# Side-chain swaps in a nanobody against a macrolide ABC transporter ATP-binding protein

The target is a macrolide ABC transporter ATP-binding protein.

Target sequence: MIELKGVKKIYQMDHVKVAALRGIDLKIEEGEYVAIMGPSGSGKSTLMHIIGCLDRPTEGLYIFRNTPVHELTEEKLAEIRRDRVGFVFQNFNLLPRITARENVELPMIYKGIKAKERHQRAVELLRKVGLGARVNHKPTELSGGERQRVAIARALANEPDIILADEPTGNLDTKTEEEILKIFDQLWDEGKTIIVVTHDPEVAAHAKRIIHIRDGKIVD

Starting nanobody, numbered sequentially along the chain: ELQLVESGGGLVQAGGSLTVSCAASGRLSSYYDVGWSRQAPGKERELVAGIFVNDITYYADSVKGRFTISRDNAKNTLYLQMNSLKPEDTAMYYCAAARGGGGYALFLGVGAYWGQGTQVTVSG

Predicted starting complex, target first:
Amino acid sequence: MIELKGVKKIYQMDHVKVAALRGIDLKIEEGEYVAIMGPSGSGKSTLMHIIGCLDRPTEGLYIFRNTPVHELTEEKLAEIRRDRVGFVFQNFNLLPRITARENVELPMIYKGIKAKERHQRAVELLRKVGLGARVNHKPTELSGGERQRVAIARALANEPDIILADEPTGNLDTKTEEEILKIFDQLWDEGKTIIVVTHDPEVAAHAKRIIHIRDGKIVD
Amino acid sequence: ELQLVESGGGLVQAGGSLTVSCAASGRLSSYYDVGWSRQAPGKERELVAGIFVNDITYYADSVKGRFTISRDNAKNTLYLQMNSLKPEDTAMYYCAAARGGGGYALFLGVGAYWGQGTQVTVSG
Repeated sequence: MIELKGVKKIYQMDHVKVAALRGIDLKIEEGEYVAIMGPSGSGKSTLMHIIGCLDRPTEGLYIFRNTPVHELTEEKLAEIRRDRVGFVFQNFNLLPRITARENVELPMIYKGIKAKERHQRAVELLRKVGLGARVNHKPTELSGGERQRVAIARALANEPDIILADEPTGNLDTKTEEEILKIFDQLWDEGKTIIVVTHDPEVAAHAKRIIHIRDGKIVD
Repeated sequence: ELQLVESGGGLVQAGGSLTVSCAASGRLSSYYDVGWSRQAPGKERELVAGIFVNDITYYADSVKGRFTISRDNAKNTLYLQMNSLKPEDTAMYYCAAARGGGGYALFLGVGAYWGQGTQVTVSG
């Protein structure tokens, strides 16, 4: 599904170049549950952004389902992000002035799905994550755990090939964290491909494969 | 392909007002999420205001009630009206446009078209 070969990411900061990734070789198969672990500054978020087509490699090869992503235009990258990638973020990134259902519909609106179909699917996804009674609530009326359930439902909206989660429980208490991680476990049991970026070993323990990254490289 | 050019930045006294604008080289269709991000020296880029699909607006908590984003589709221009400015609002302000859904491209500052920025400095 995902193949990275010699991937580097170099940022220009003033007159200094910073190598956030220094040559990543990584292959992830369909249906895997992978955790990418590393400390602050290790390159783990940079790696996630490249995998999710939010950013481009400076050097190296990235193949996503036979597509050479490293060669694509920004417009084609945006199509992959829209159709193939579901994102879950530590800070949720929900629009606070619209309902949970309307937040879940957003990816489908951008994909051109008609209103009746996207409404029905958004309600179905919210029920799937345990929010069937709160579809018309705004994020400001929801707990952190409930906001993250909305974000997970939104990530599933366009039936993506991969779910990418960046510290998905980092702002949650232990009980709520367990509930969110159960949802990821259930999605994996259904055959979803899941990639979680975290520094927390308890979160990483839910994954079936753990990849450690330090100073822009995968380590043992 | 889409080019964005910011203007209207400058020096303003604390408590003052300023409007920055962003001219787009092409049509800002309903498929683009548009917004304003800012970056102060040594800090990460922050989305401060956005207009999403169906004209849904976003404001960061740090600017809520003080800033107003608007768009003139006939002129392909995006505006940010900034009132009650504070020294903490001092930053380079960037116009952004993104497509591809979810709106998170603007929040993360990646996968979007960006302008060169316009400097806003709030003294006092």

All structures and outcomes are computed predictions, and none is confirmed by experiment.

## Trial 1: Leu108 to Glu

The starting design is the first reference. Its CDR3 residue Leu108, which rests against target Leu54 and Phe89, becomes Glu. With this swap in place, the binder is predicted to outbind the reference.

Glu108 keeps the Phe89 contact and hydrogen-bonds to target Asn93, while binder Val110 gains contact with target His49. The site probably suits a modestly sized polar side chain better than a purely hydrophobic one. The variant becomes the reference.

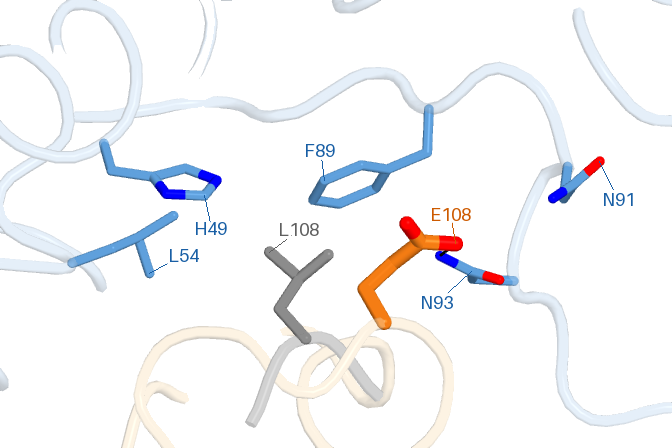
Leu108 to Glu, with the old side chain in gray, the new one in orange, and target residues including His49, Phe89 and Asn93 in blue. Each close-up shows one of several predicted models, with close polar atoms joined by dashes; only those that persist from model to model count as bonds in the text.

## Trial 2: Asn54 to Ile and Tyr104 to Thr

Binder Asn54 in CDR2 grazes target Ile109, and Tyr104 in CDR3 lies against target Phe87, Phe89 and Asn93. Versus the reference, the variant with Ile54 and Thr104 is predicted to bind about equally well, and it is not kept.

Ile54 makes fuller contact with Ile109, whereas the smaller Thr104 retains only Phe89. A gain at one site may offset a loss at the other.

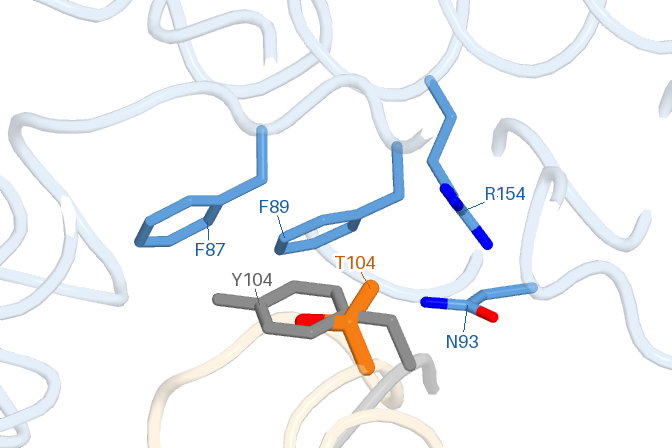
Tyr104 to Thr beside target Phe87, Phe89, Asn93 and Arg154.

## Trial 3: Val53 to Phe and Arg99 to Glu

Binder Val53 in CDR2 contacts target Ile109 and Tyr110, with a backbone hydrogen bond to the latter. Arg99 in CDR3 forms a salt bridge with target Glu75, touches Ala78 and has a backbone hydrogen bond to Arg81. Relative to the reference, the swaps make the nanobody a far poorer predicted binder, and both are dropped.

The nanobody docks differently, with Phe53 against target Phe87, Phe89, Asn93 and Arg154, and Glu99 lacking a consistent partner. Excess bulk at 53 or repulsion between Glu99 and target Glu75 could be responsible.

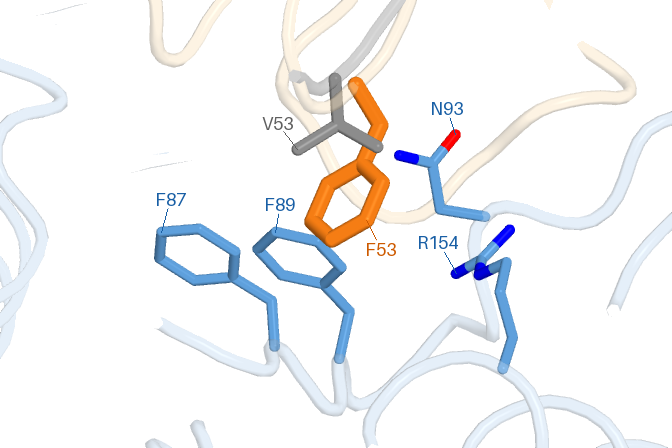
Val53 to Phe near target Phe87, Phe89, Asn93 and Arg154, with the old binder laid onto the new pose.

## Trial 4: Phe107 to His and Gly111 to Tyr

In CDR3, Phe107 sits against target Asn93 and Leu95, and Gly111 lightly touches target Leu54 and Arg81. With His107 and Tyr111 in place, the binder is predicted to underperform the reference by a wide margin.

No reliable binding arrangement emerges, so new contacts cannot be assigned. His may be too polar for target Leu95, or Tyr may not fit where glycine sat. The reference stands.

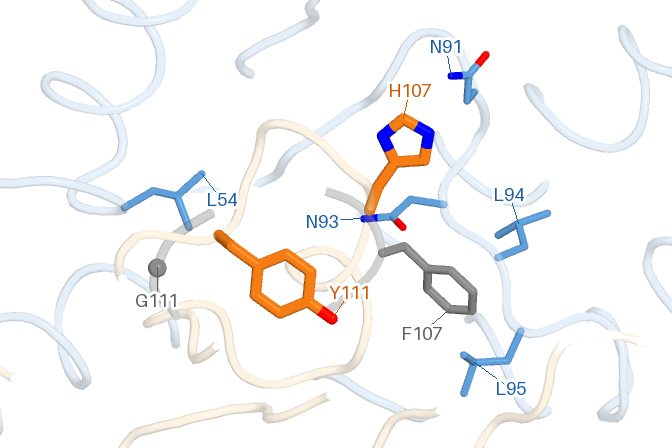
Phe107 to His and Gly111 to Tyr, with target Leu54, Asn93 and Leu95.

## Trial 5: Phe52 to Asp and Phe107 to Leu

Binder Phe52 in CDR2 and Phe107 in CDR3 both lean on target Leu95, and Phe107 also meets target Asn93. Versus the reference, the variant with Asp52 and Leu107 is computed to bind far worse and is discarded.

The nanobody again cannot be placed with confidence. Removing both rings, and adding a charge beside a leucine, plausibly dismantles a hydrophobic anchor, although neither swap is tested alone.

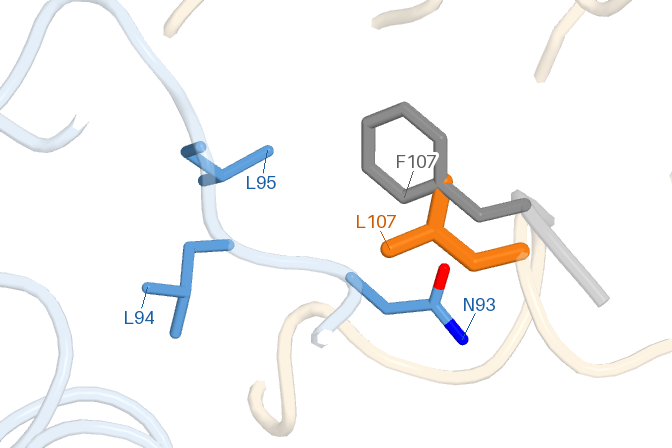
Phe107 to Leu near target Asn93, Leu94 and Leu95, with the variant laid onto the earlier design's pose.

## Trial 6: Glu108 to Lys

This swap reverses the charge of binder Glu108, which touches target Phe89 and hydrogen-bonds to Asn93. Relative to the reference, it makes the nanobody a much poorer binder in the prediction, so Glu108 stays.

The pose shifts and Lys108 retains only Phe89. Binder Arg99 loses its backbone bond to target Arg81, and binder Val110 leaves target His49. A long, positively charged side chain seems to fit poorly enough to disturb other parts of CDR3.

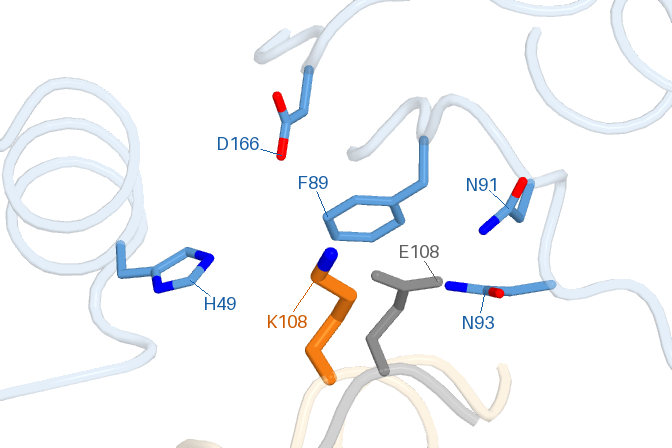
Glu108 to Lys among target His49, Phe89, Asn93 and Asp166.

## Trial 7: Gly100 to Trp

Binder Gly100 in CDR3, which only brushes target Arg81, becomes Trp. With this swap in place, the binder is expected to roughly match the reference, which is retained.

Trp100 reaches target Arg82 and Tyr110. Binder Tyr104 also gains target Arg154, and binder Glu108 hydrogen-bonds to target His49. These added contacts do not explain the unchanged outcome.

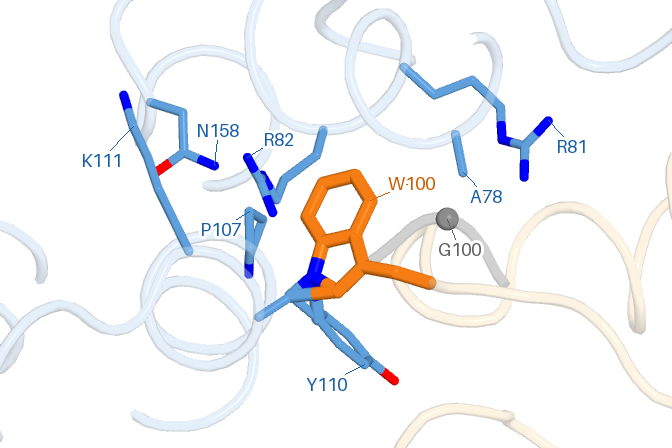
Gly100 to Trp, with target Arg81, Arg82 and Tyr110.

## Trial 8: Tyr32 to Asp and Val53 to Ile

Binder Tyr32 in CDR1 has no consistent target partner, while Val53 in CDR2 lies against target Ile109 and Tyr110. Versus the reference, the variant with Asp32 and Ile53 is predicted to bind better, and it becomes the reference.

Asp32 now contacts Tyr110. Ile53 keeps both neighbours but loses the backbone hydrogen bond to Tyr110, and binder Glu108 gains a hydrogen bond to target His49. The shorter Asp may settle more easily beside Tyr110, or Ile may fill the hydrophobic patch better; this trial cannot separate the two.

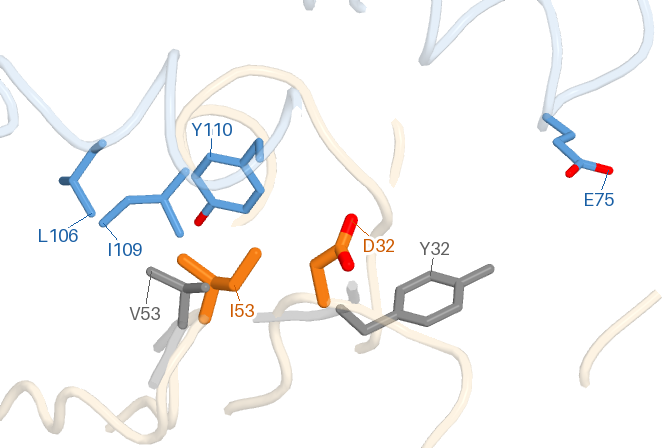
Val53 to Ile and Tyr32 to Asp, with target Glu75, Leu106, Ile109 and Tyr110.

## Trial 9: Phe52 to Trp and Gly103 to Trp

Binder Phe52 touches target Leu95, and Gly103 in CDR3 makes a backbone hydrogen bond to target Tyr110. Relative to the reference, the tryptophans make the nanobody a roughly equivalent predicted binder, and neither is kept.

Trp52 stays on Leu95, while Trp103 spreads over target Leu106, Pro107, Tyr110 and Arg154. Binder Ile53 gains a backbone bond to Tyr110, but binder Lys64 comes against target Arg97. Repulsion between these positive charges may cancel the benefit of burying more surface.

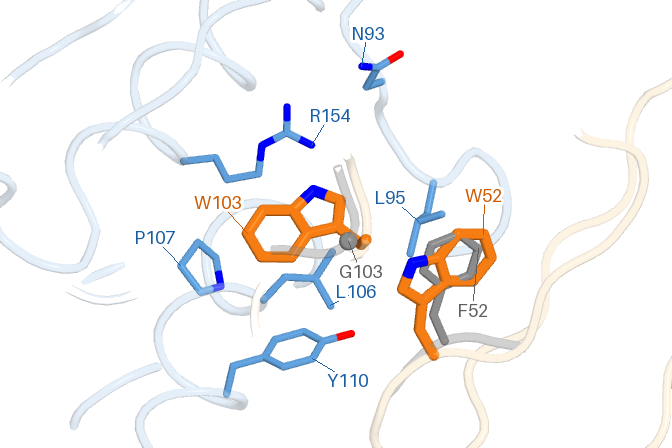
Gly103 to Trp and Phe52 to Trp, with target Leu95, Leu106, Pro107, Tyr110 and Arg154.

## Trial 10: Phe52 to Val and Tyr58 to Leu

In CDR2, Phe52 covers target Leu95 and Tyr58 rests on target Pro96. With Val52 and Leu58 in place, the binder is predicted to underperform the reference, so both rings stay.

Val52 still reaches Leu95, but Leu58 loses Pro96 and only skims Leu95. Binder Asp33 also stops resting against target Tyr110. The smaller aliphatic side chains probably cover this target loop less completely.

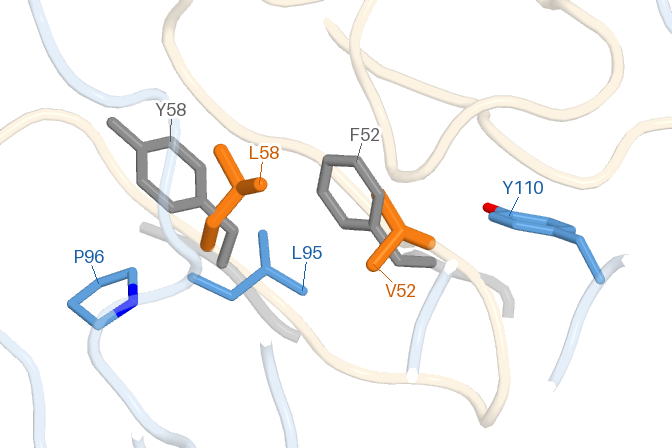
Phe52 to Val and Tyr58 to Leu, with target Leu95, Pro96 and Tyr110.

## Trial 11: Asp32 to Tyr and Glu108 to Leu

Both swaps restore starting residues. Binder Asp32 contacts target Tyr110, while binder Glu108 hydrogen-bonds to target His49 and Asn93, touches Phe89 and lies near the like-charged Asp166. Versus the reference, the double reversion is modelled to bind far worse and is rejected.

Tyr32 disengages from the target, and Leu108 keeps only Phe89. Losses at both sites may contribute.

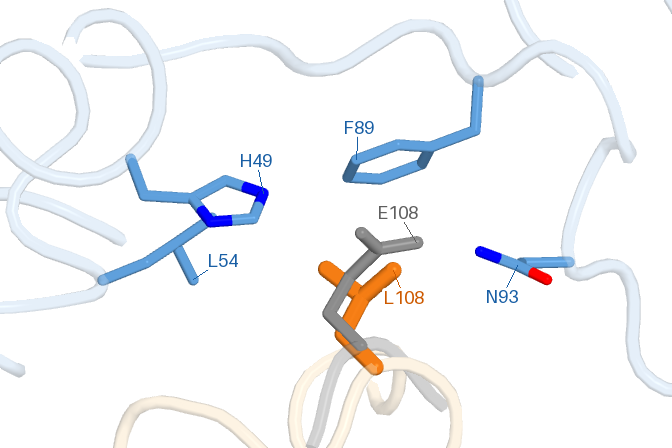
Glu108 to Leu beside target His49, Leu54, Phe89 and Asn93.

## Trial 12: Gly102 to Ile and Glu108 to Tyr

In CDR3, Gly102 has marginal contact with target Tyr110, and Glu108 bonds to target His49 and Asn93. Relative to the reference, Ile102 and Tyr108 make the nanobody a poorer predicted binder, and neither is carried forward.

Ile102 meets target Leu106, Pro107 and Tyr110, and binder Tyr104 gains target Leu54. Tyr108 lies against target His49 and Phe89 and hydrogen-bonds to Asp166 instead of the earlier partners. A bulky ring may suit this site less well, though Ile102 could also restrict the loop's shape.

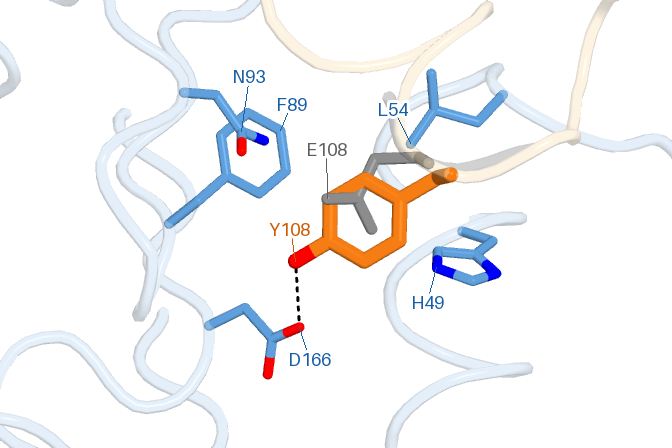
Glu108 to Tyr among target His49, Phe89, Asn93 and Asp166.

## Trial 13: Glu108 to Leu

Binder Glu108, the hydrogen-bond partner of target His49 and Asn93, now reverts alone. With Leu108 in place, the binder is expected to underperform the reference, which is unchanged.

Leu108 touches target Leu54 and Phe89 but cannot make side-chain hydrogen bonds, consistent with a preference for polarity here. The loss is smaller than in trial 11, which suggests that binder Asp32 makes its own contribution.

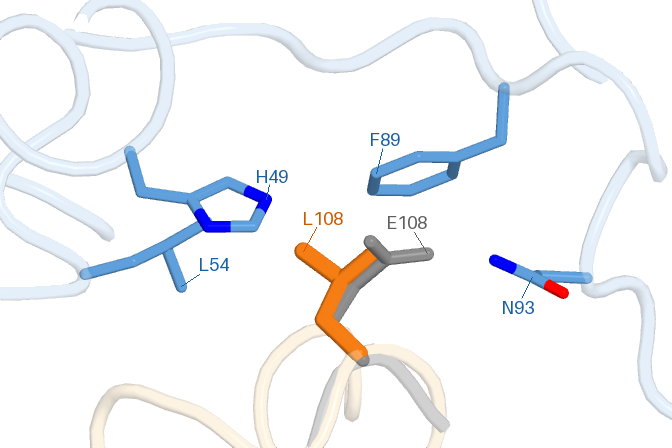
Glu108 to Leu, with target His49, Leu54, Phe89 and Asn93.

## Trial 14: Thr57 to Leu and Arg99 to Phe

Binder Thr57 in CDR2 grazes target Arg97. In this reference, binder Arg99 holds only its backbone hydrogen bond to target Arg81. Versus the reference, the variant with Leu57 and Phe99 is predicted to bind better, and both swaps are carried forward.

Leu57 remains at the fringe of Arg97. Phe99 preserves the backbone bond and lies against target Glu74 and Glu75, possibly along their nonpolar stems. The contacts point toward Phe99, but its effect is not isolated.

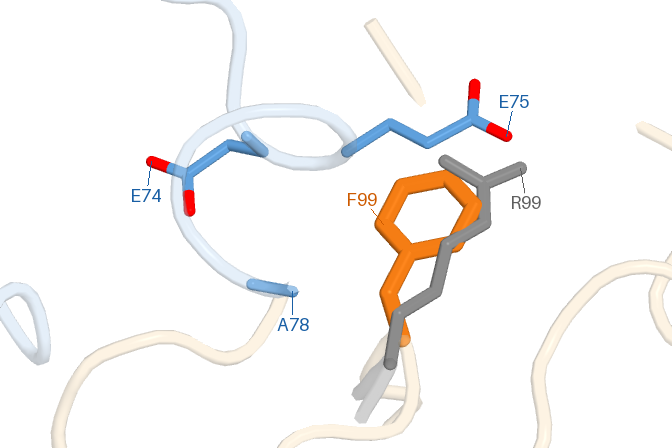
Arg99 to Phe beside target Glu74, Glu75 and Ala78.

## Trial 15: Phe99 to Pro and Glu108 to Ser

Binder Phe99 engages target Glu74, Glu75 and Arg81, while binder Glu108 engages target His49, Phe89 and Asn93. Relative to the reference, Pro99 and Ser108 make the nanobody an approximately equivalent binder in the prediction. The reference stands.

Those contacts give way to Pro99 on target Ala78 and Ser108 on target Leu54. Binder Ile56 gains target Leu95, and binder Tyr104 loses target Arg154. Removing the negative charge near target Asp166 may compensate for the lost hydrogen bonds, but the contacts do not fully explain the result.

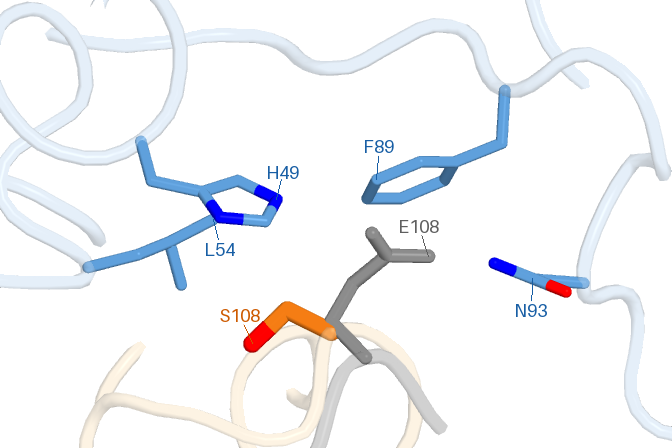
Glu108 to Ser among target His49, Leu54, Phe89 and Asn93.

## Trial 16: Asp32 to Lys and Asp33 to Tyr

Both CDR1 aspartates touch target Tyr110, and Asp33 also hydrogen-bonds to it. With Lys32 and Tyr33 in place, the binder is predicted to fall far short of the reference, and the swaps are dropped.

The docking is too uncertain to assign contacts. The larger side chains may crowd Tyr110, or the lost negative charge may matter.

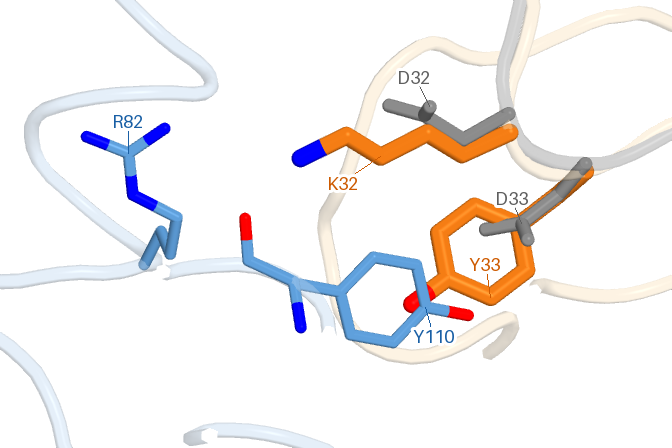
Asp32 to Lys and Asp33 to Tyr near target Arg82 and Tyr110, with the variant laid onto the earlier design's pose.

## Trial 17: Asp32 to Asn and Leu57 to Thr

Binder Asp32 rests against target Tyr110, and binder Leu57 lightly touches target Arg97. Versus the reference, the variant with Asn32 and Thr57 is computed to bind far worse and is not kept.

The pose shifts, and neither new residue holds a lasting contact. Asn is close to Asp in size, so the charge at 32 may matter, although the reversion at 57 could share responsibility.

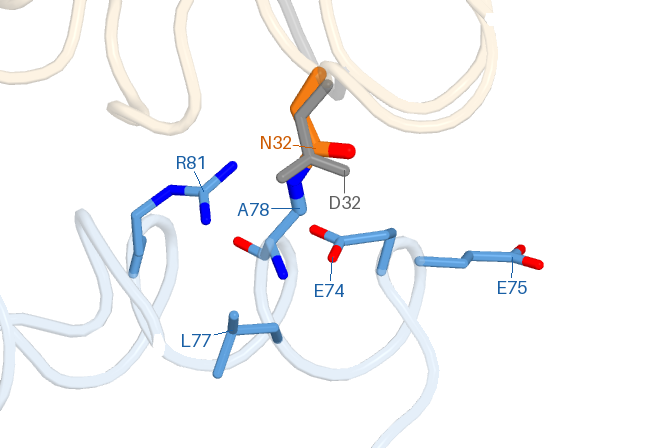
Asp32 to Asn near target Glu74, Glu75, Ala78 and Arg81, with the old binder laid onto the new pose.

## Final design

The best design is that of trial 14, which carries Tyr32 to Asp, Val53 to Ile, Thr57 to Leu, Arg99 to Phe and Leu108 to Glu. It is predicted to bind far better than the starting nanobody, with a confidently modelled interface.

Final sequence: ELQLVESGGGLVQAGGSLTVSCAASGRLSSYDDVGWSRQAPGKERELVAGIFINDILYYADSVKGRFTISRDNAKNTLYLQMNSLKPEDTAMYYCAAAFGGGGYALFEGVGAYWGQGTQVTVSG

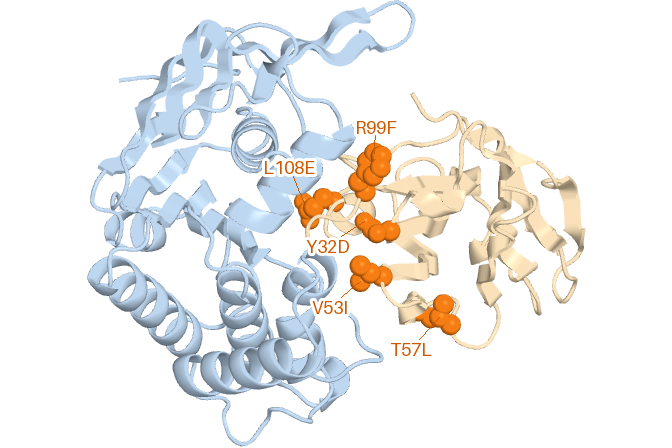
The whole final complex, with the target in pale blue, the binder in pale orange and the side chains that differ from the start as orange spheres.

## What the predictions favor

The predictions favor aromatic residues at binder positions 52, 58 and 107, covering the target loop from Asn93 to Pro96. Around target Ile109 and Tyr110, they favor aspartates at binder positions 32 and 33 and a branched aliphatic residue at 53. Most of these preferences rest on paired swaps.

At binder position 108, Glu is preferred to Leu and bonds to target His49 and Asn93, while the small polar Ser is tolerated alongside Pro99. Phe99, introduced with Leu57, suits the target helix at Glu74 and Glu75. Binder Tyr104 covers target Phe87 and Phe89, and binder Gly111 pairs its backbone with that of target Leu54.

The predictions argue against Lys or Leu at 108, and against the combinations that put Tyr there, strip the rings around target Leu95, remove the CDR1 aspartates, or pair Phe53 with Glu99. Variants with large side chains at binder positions 100, 102 or 103 add contacts without improving predicted binding.